Scientist: A helical tryptophan lies at the heart of this site on a bacterial DUF7660 domain-containing protein, and the binder is a nanobody.

The target is: MDLHEQINLVDSNKKLAEFVEALQNDLLSNPEDWENTRLDLFLEAMAAWVHSMENVYKNTGGEFPNQPSWKMIADILYAAKGYE

The starting binder is: QVQLQESGGGLVQPGGSLRLSCAASGFKLEFHIMSWVRQAPGEGREWVSAIIVFGDNTYYADSVKGRFTIARDNVKNTLYLLMDSLKSDDTAVYYCARDQYSRSGYSQAYIWGQGTQVTVSS

Folding the sequences together gives this model.
Amino acid sequence: MDLHEQINLVDSNKKLAEFVEALQNDLLSNPEDWENTRLDLFLEAMAAWVHSMENVYKNTGGEFPNQPSWKMIADILYAAKGYE
Amino acid sequence: QVQLQESGGGLVQPGGSLRLSCAASGFKLEFHIMSWVRQAPGEGREWVSAIIVFGDNTYYADSVKGRFTIARDNVKNTLYLLMDSLKSDDTAVYYCARDQYSRSGYSQAYIWGQGTQVTVSS
Repeated sequence: MDLHEQINLVDSNKKLAEFVEALQNDLLSNPEDWENTRLDLFLEAMAAWVHSMENVYKNTGGEFPNQPSWKMIADILYAAKGYE
Repeated sequence: QVQLQESGGGLVQPGGSLRLSCAASGFKLEFHIMSWVRQAPGEGREWVSAIIVFGDNTYYADSVKGRFTIARDNVKNTLYLLMDSLKSDDTAVYYCARDQYSRSGYSQAYIWGQGTQVTVSS
């Protein structure tokens, strides 16, 4: 199952752990597809994406969720792969 | 260099359909929050739609819900806006926009394309 399909199924801690393992395997198998292969760059990208994610709610009038869902955590981790 | 280029605008009759495209270069759009924003003559900008990563994280302005669909093709690195049931009120220049993170902790900037004109005339 590719990451695109698997990420939409992440609704529990077990599914998140499986997604993180799949993300690790993707790095090992396809490192050329990753922008952020060093840990410091990955964490920087993650922080930047987390800062930015609220803007869509502000611009469209939606409410930003109080609590992250399991899916939201998976989204953050996936975005950190290639966010610059 | 990060660039966005819109295309697919044109003249269409009310009730018609158009597909707008936004070709991205210098980054992979699948990892960014992407938006469509429109501006009619003499009006402010209206944030029409946005897509985050995957799944249920798409947003639409009430004025376009049920008529417009945001989509992306990660292989072509292209964002789309599929517009159906067009009305004269949809006449505007349509821009795609990417968020731009600032390390100073305040991201108020966006990277914009040049825009594509959509004209719906009766």

Numbering runs sequentially along each chain, with no antibody scheme. How do they meet?

Colleague: The binder's CDR1 and CDR2 loops gather around that tryptophan, target Trp49, and nearby Val56, Asp75 and Tyr78, while CDR3 reaches target Ala48, His51 and Asn59. Every structure and binding effect here is computed, not measured. Each trial makes swaps in the template, the best design so far.

Scientist: Is F31Y+I33L+Y110N predicted to be the better binder?

Colleague: No, predicted far worse, so the template stays. Binder Phe31 in CDR1 originally rests against target Tyr78, Ala79, Lys81 and Gly82, binder Ile33 against target Ser52, Met53 and Val56, and binder Tyr110 in CDR3 hydrogen-bonds to target Asn59. The variant cannot be placed reliably, so its contacts explain nothing and no single swap takes the blame.

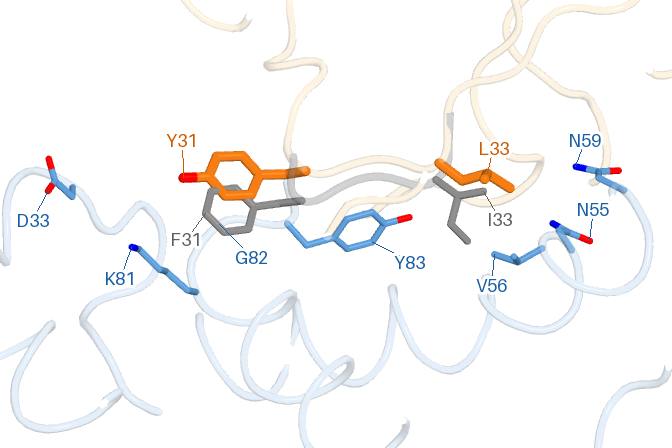
F31Y+I33L, with old side chains gray, new ones orange and target residues blue, including Val56, Lys81 and Tyr83. In every panel, a dashed line is a polar contact in that particular model; a bond that most other predictions lack is treated as absent in the text.

Scientist: Would N57S bind better or worse than the template?

Colleague: Better, by prediction, and it becomes the template. Binder Asn57 in CDR2 hydrogen-bonds to target Asp75, whereas serine only grazes target Lys71. Binder Phe54 gains contact with target Trp49 and Asp75, though binder Phe31 loses its backbone bond to that tryptophan. Perhaps the smaller side chain lets CDR2 settle more snugly.

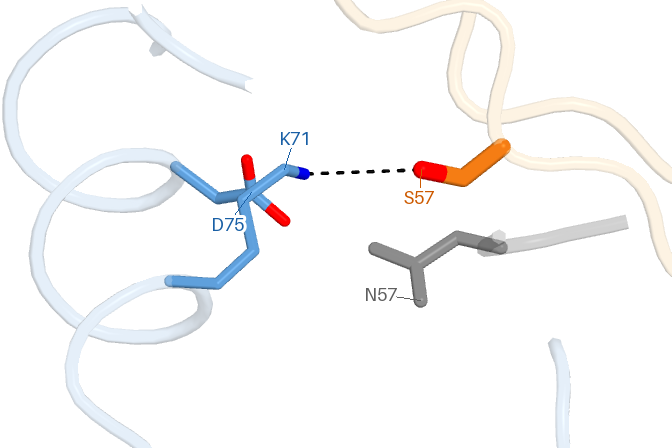
N57S beside target Lys71 and Asp75.

Scientist: Up, down, or flat: binding after G55S+G105S+S107D?

Colleague: Up, in the prediction, and all three carry forward. Binder Ser55 in CDR2 keeps glycine's backbone hydrogen bond to target Asn8 and adds a bond to target Lys71. The CDR3 positions, 105 and 107, have no lasting target contact before or after, and binder Arg103 loses its salt bridge to target Glu44. The new lysine bond is a plausible cause, but it isn't tested alone.

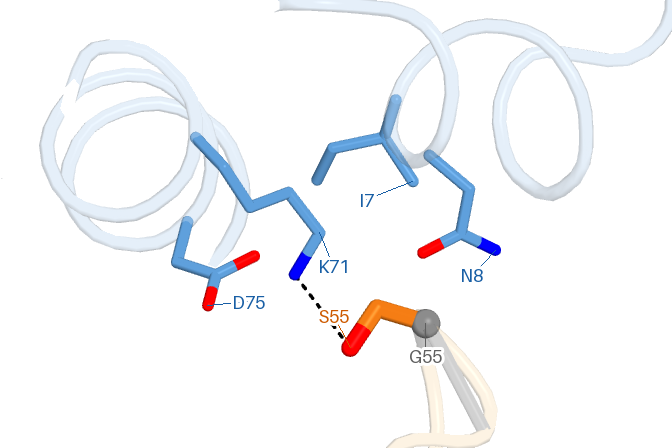
G55S with target Ile7, Asn8, Lys71 and Asp75.

Scientist: Rank F54G against the template: which should bind more strongly?

Colleague: The template is predicted stronger, and stays. Binder Phe54 in CDR2 nestles among target Ile7, Trp49, Asp75, Tyr78 and Ala79. Glycine merely brushes target His4, Ile7 and Asn8, and binder Ser55 loses its bond to target Lys71. Removing the ring probably leaves a largely hydrophobic patch uncovered.

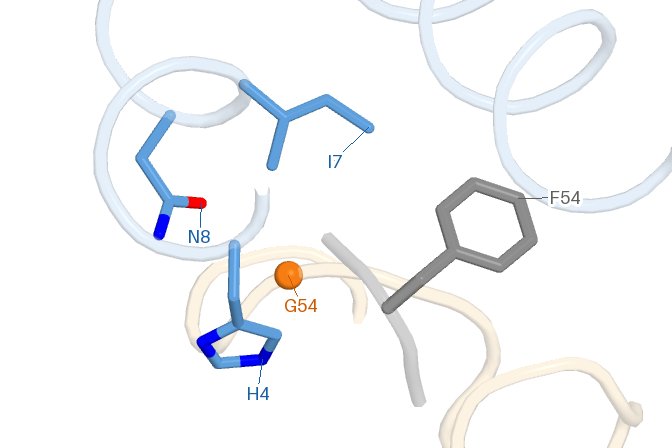
F54G, with the old binder laid onto the new pose, near target His4, Ile7 and Asn8.

Scientist: What's S55G+S105G+D107T likely to do to binding?

Colleague: It's predicted to diminish it, so the swaps are dropped. Back as glycine, binder residue 55 loses its hydrogen bonds to target Asn8 and Lys71, while the CDR3 positions still make no stable contact. Binder Arg103 regains its salt bridge to target Glu44, which evidently isn't enough. This again points toward Ser55 without isolating it.

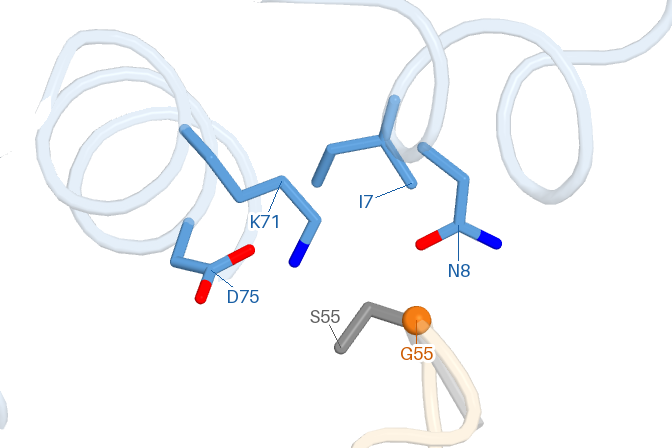
S55G with target Ile7, Asn8, Lys71 and Asp75.

Scientist: Would F54H bind less well than the template?

Colleague: No, it's expected to bind about as well, and phenylalanine stays. Histidine still lies against target Trp49, Asp75 and Tyr78. It gives up target Ile7 and Ala79 but hydrogen-bonds to Asp75 and, through the backbone, His4. A polar ring seems able to offset lost hydrophobic contact here.

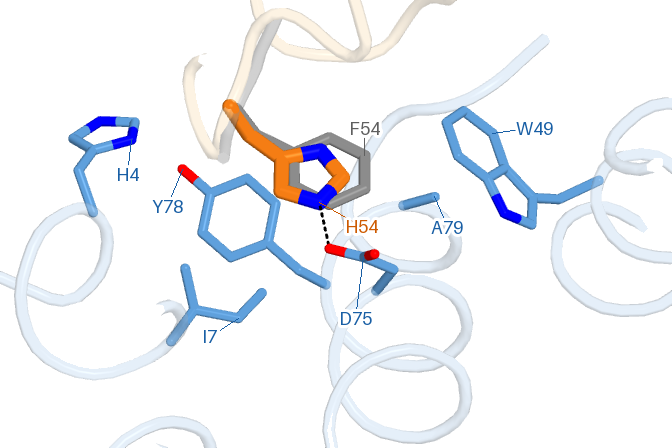
F54H among target His4, Trp49, Asp75 and Tyr78.

Scientist: Is F54I+S55R+Y59N predicted to be the better binder?

Colleague: No, predicted worse, and none of these CDR2 swaps is kept. Binder Ile54 touches the same residues as phenylalanine. Binder Arg55 trades serine's bonds to target Asn8 and Lys71 for a salt bridge with Asp75. Asparagine replacing binder Tyr59 keeps target Val56 and Thr60 but loses Tyr57. Either loss could matter, as could isoleucine's different shape.

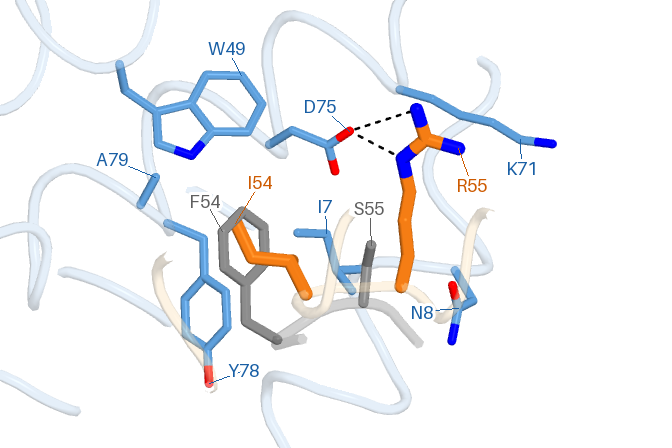
F54I+S55R with target Asn8, Trp49, Lys71 and Asp75.

Scientist: Would L29M+S102D+Y106N bind better or worse?

Colleague: Better, as modelled, and this is the new template. Binder position 29 in CDR1 and positions 102 and 106 in CDR3 hold no consistent target contact in either form. However, binder Arg103 now lies against target Glu44, forming a salt bridge and a hydrogen bond to its backbone. The benefit may be indirect, through loop shape, and I can't assign it to one swap.

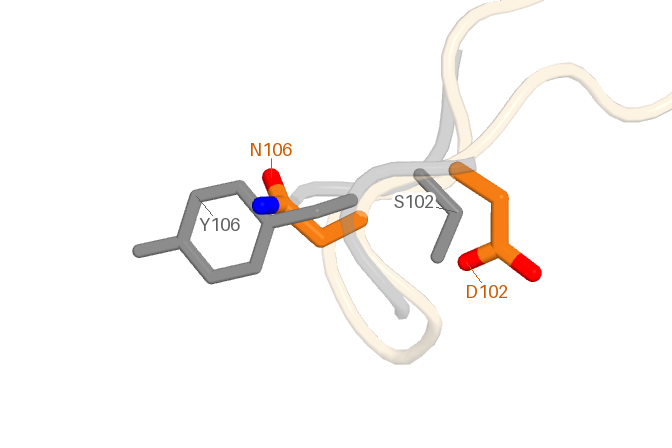
Y106N+S102D, with no target residue close enough to draw.

Scientist: Does binding go up, down, or stay flat after F54G+Q100T+S104E?

Colleague: Sharply down, by prediction, so the template holds. Binder Gly54 replaces all the ring's contacts with a backbone bond to target His4, and binder Ser55 lets go of target Lys71. In CDR3, Gln100 skims target Tyr83 and Glu84, threonine only Tyr83, and binder position 104 stays unengaged. The missing ring is the likeliest cause, since F54G also hurts alone.

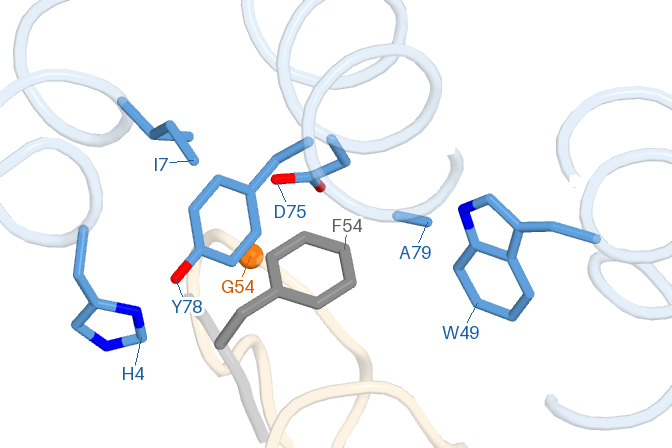
F54G with target His4, Ile7, Trp49 and Tyr78.

Scientist: Which should bind more strongly, F31K+Y59N+D99E or the template?

Colleague: The template, by a wide predicted margin. Binder Lys31 abandons phenylalanine's place against target Tyr78, Lys81 and Gly82 for salt bridges with Glu35 and Glu84. Binder Asn59 retains only target Val56. In CDR3, Glu99 bonds to target Asn55, where aspartate only grazes Ser52 and Tyr83. Binder His32 also leaves target Tyr83 and Glu84. The new polar links apparently don't repay the lost aromatic contact.

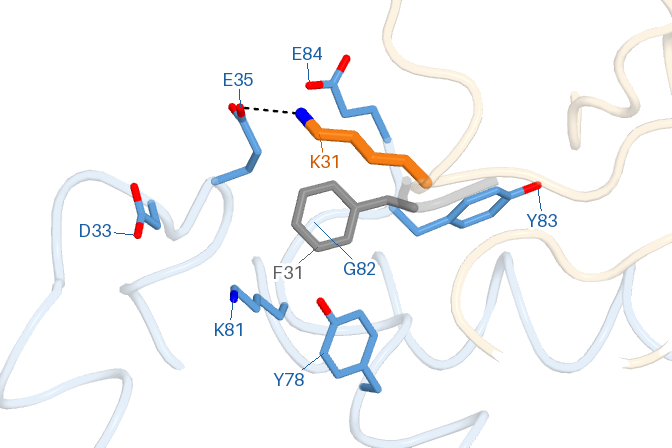
F31K with target Glu35, Tyr78, Lys81 and Glu84.

Scientist: What's A50H+F54Y+Q100N likely to do?

Colleague: Greatly diminish predicted binding, so it's set aside. Binder Ala50 in CDR2 hardly reaches the target, while histidine presses on target Val56 and bonds to its backbone. Binder Tyr54 gains a bond to target Asp75 but loses Ala79, and binder Asn100 loses glutamine's faint contacts. Binder Ile52 comes off target Trp49, and binder Ser55 off target Lys71. Added bulk may be crowding CDR2, though the swaps aren't separated.

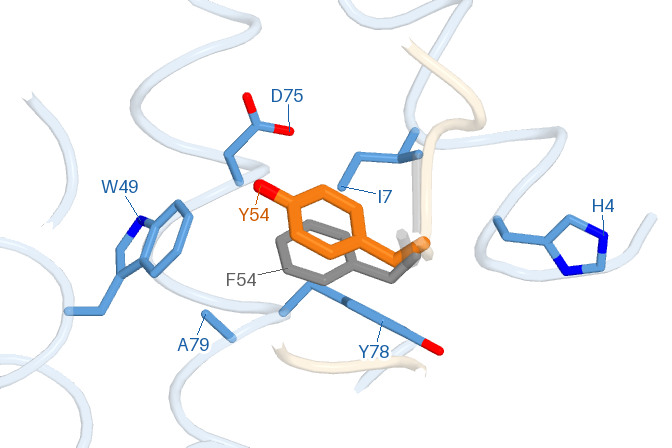
F54Y among target Ile7, Trp49, Asp75 and Ala79.

Scientist: Would M29L+F54S+R103G bind less well than the template?

Colleague: Yes, far less well in the prediction, and it's dropped. Binder Ser54 bonds to target Asp75 and touches Tyr78, but no longer covers Ile7, Trp49 or Ala79. Binder Gly103 loses arginine's whole hold on target Glu44, and binder position 29 remains unengaged. Separate anchors go together, so their shares are unclear.

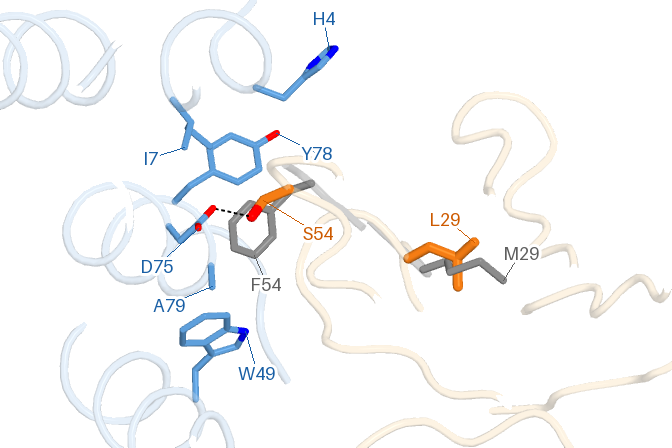
F54S+M29L with target Ile7, Trp49, Asp75 and Tyr78.

Scientist: Is Q100T+D107E+Q108D predicted to be the better binder?

Colleague: No, predicted comparable, so the template's CDR3 stays. Binder Thr100 turns a faint contact into a hydrogen bond with the backbone of target Glu84. Binder Gln108 lies against target Ser52 and Asn55 and bonds to the serine; aspartate bonds to both but loses the close fit. Binder position 107 still has no regular partner. Extra hydrogen bonds may gain little when water can supply them too.

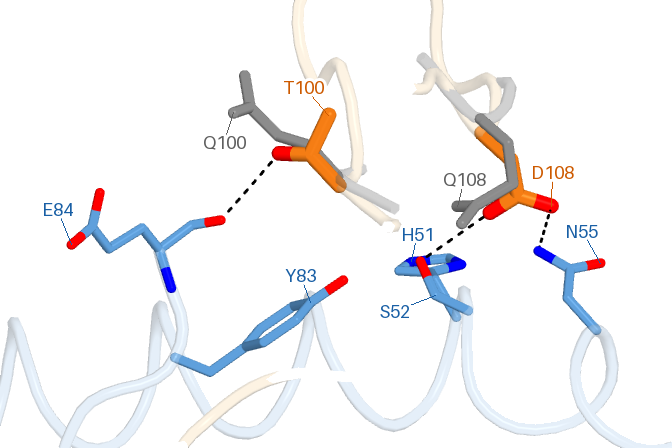
Q108D+Q100T with target Ser52, Asn55, Tyr83 and Glu84.

Scientist: Would S55I+Y59N+Y110R bind better or worse?

Colleague: Far worse, as computed, and nothing carries forward. Binder Ile55 touches target Tyr57 and Asp75 in place of serine's hydrogen bonds. Binder Asn59 leaves target Val56 and Tyr57, sitting against Thr60 and Gly61. Binder Arg110 loses tyrosine's bond to target Asn59. The whole binder shifts, so these changes may partly be consequences of that movement.

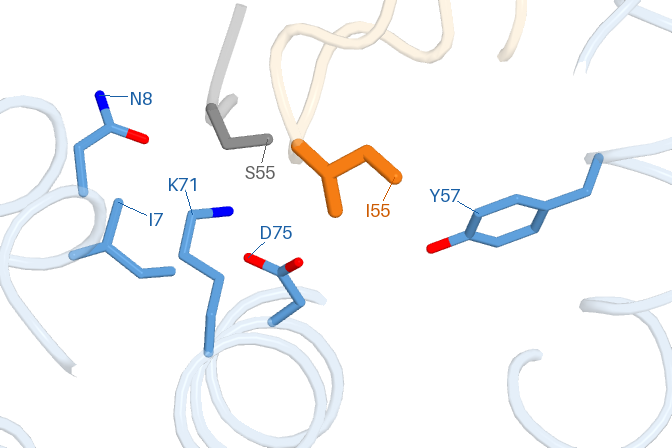
S55I with target Asn8, Tyr57, Lys71 and Asp75.

Scientist: Up, down, or flat after E30A+S55K+Y59L?

Colleague: Predicted binding is far down, and the template stands. In CDR1, Ala30 loses glutamate's hydrogen bonds to target His4 and Tyr78. Binder Lys55, like arginine earlier, pairs with target Asp75 instead of Asn8 and Lys71, and binder Ser57 loses its own bond to that target lysine. Binder Leu59 keeps tyrosine's partners, so suspicion falls more on the other swaps.

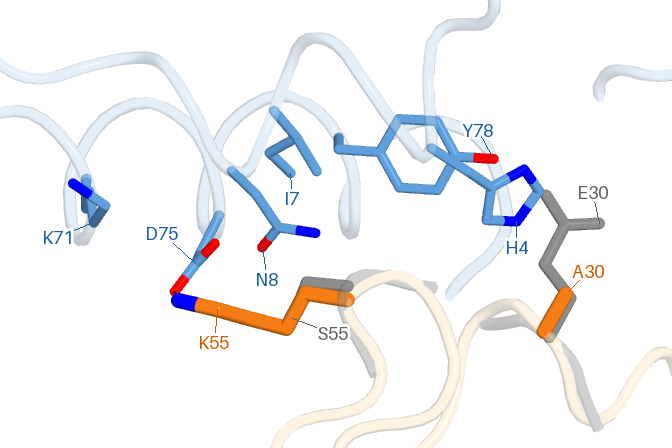
S55K+E30A with target His4, Lys71, Asp75 and Tyr78.

Scientist: Rank Y59F against the template: which should be stronger?

Colleague: Neither; they're predicted equivalent, and tyrosine stays. Both rings rest on target Val56, Tyr57 and Thr60, suggesting the binder's hydroxyl contributes little.

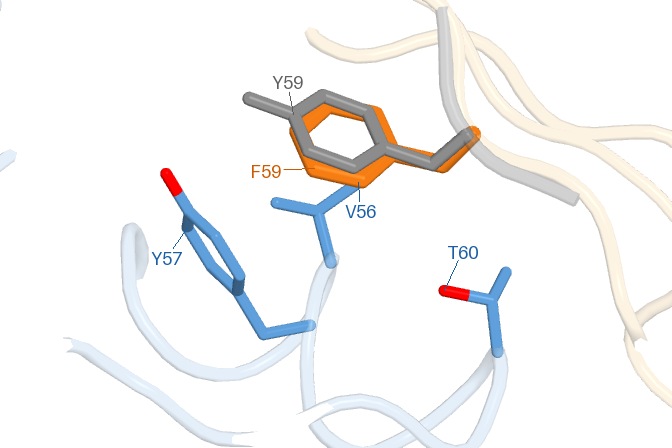
Y59F against target Val56, Tyr57 and Thr60.

Scientist: What's Y59R likely to do to binding?

Colleague: Likely nothing, the prediction says, so the template is unchanged. Binder Arg59 covers the same target residues and adds a hydrogen bond to target Thr60. Its long side chain presumably stands in for the ring, so reach may matter more here than aromaticity.

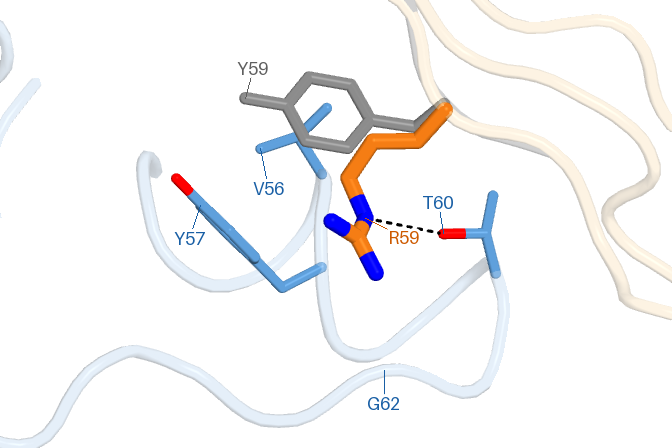
Y59R with target Val56, Tyr57, Thr60 and Gly62.

Scientist: Would H32E+I52Q+R103S bind less well?

Colleague: Yes, it's predicted to bind much less well, and isn't kept. Binder His32 in CDR1 lies against target Tyr83 and Glu84, whereas glutamate puts a like charge beside Glu84. In CDR2, Gln52 keeps isoleucine's contact with target Trp49 and bonds to Asp75, but loses Val56. Binder Ser103 loses the hold on target Glu44. Repulsion and lost contacts could all contribute.

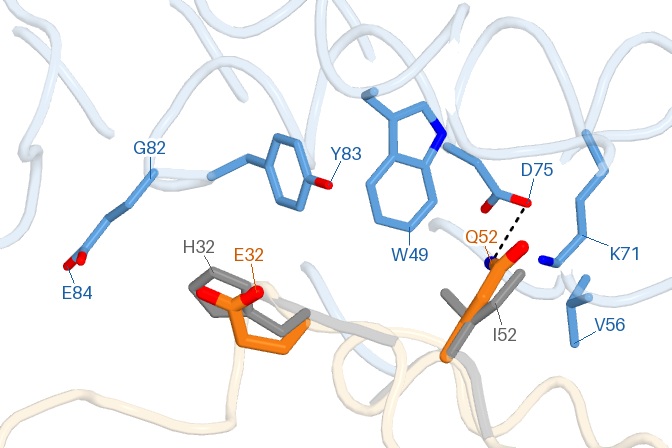
I52Q+H32E with target Trp49, Val56, Asp75 and Glu84.

Scientist: Which design comes out best overall?

Colleague: The one carrying N57S, G55S+G105S+S107D and L29M+S102D+Y106N. It's predicted to bind far better than the start, with a confidently modelled interface.

Its sequence is: QVQLQESGGGLVQPGGSLRLSCAASGFKMEFHIMSWVRQAPGEGREWVSAIIVFSDSTYYADSVKGRFTIARDNVKNTLYLLMDSLKSDDTAVYYCARDQYDRSSNDQAYIWGQGTQVTVSS

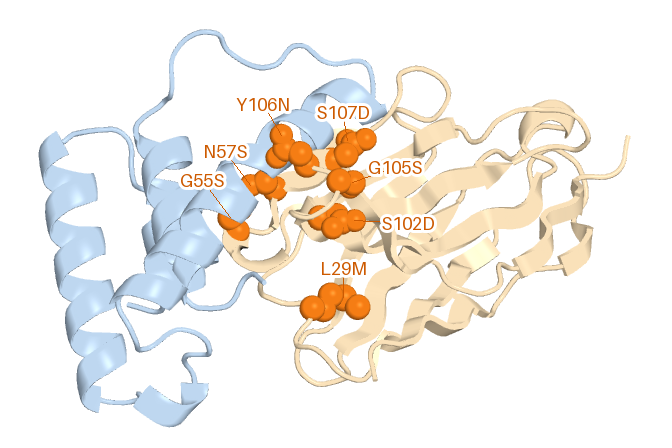
The final complex, target pale blue and binder pale orange, with side chains that differ from the start as orange spheres.

Scientist: So what does this target want from a binder?

Colleague: The predictions favor a ring at binder position 54, phenylalanine or histidine, over target Trp49 and Tyr78. Around it, the best design has binder Ile33 and Ile52 on target Trp49 and Val56, and binder Phe31 and His32 along the target stretch from Tyr78 to Glu84, though those are only varied in combination. Small serines are favored at binder positions 55 and 57, both bonding to target Lys71. Binder position 59 accepts tyrosine, phenylalanine or arginine, each long enough to span target Val56, Tyr57 and Thr60.

Polar links complete the modelled interface: binder Glu30 to target His4 and Tyr78, binder Arg98 and Arg103 to target Glu84 and Glu44 respectively, binder Gln108 to target Ser52, and binder Tyr110 to target Asn59.

The predictions most clearly disfavor glycine at binder position 54. Less certainly, since the swaps come in groups, they disfavor bulky residues at binder position 55, asparagine at 59, and an acid at 32 facing target Glu84. Overall, they favor preserving the hydrophobic cover over trading it for a new salt bridge.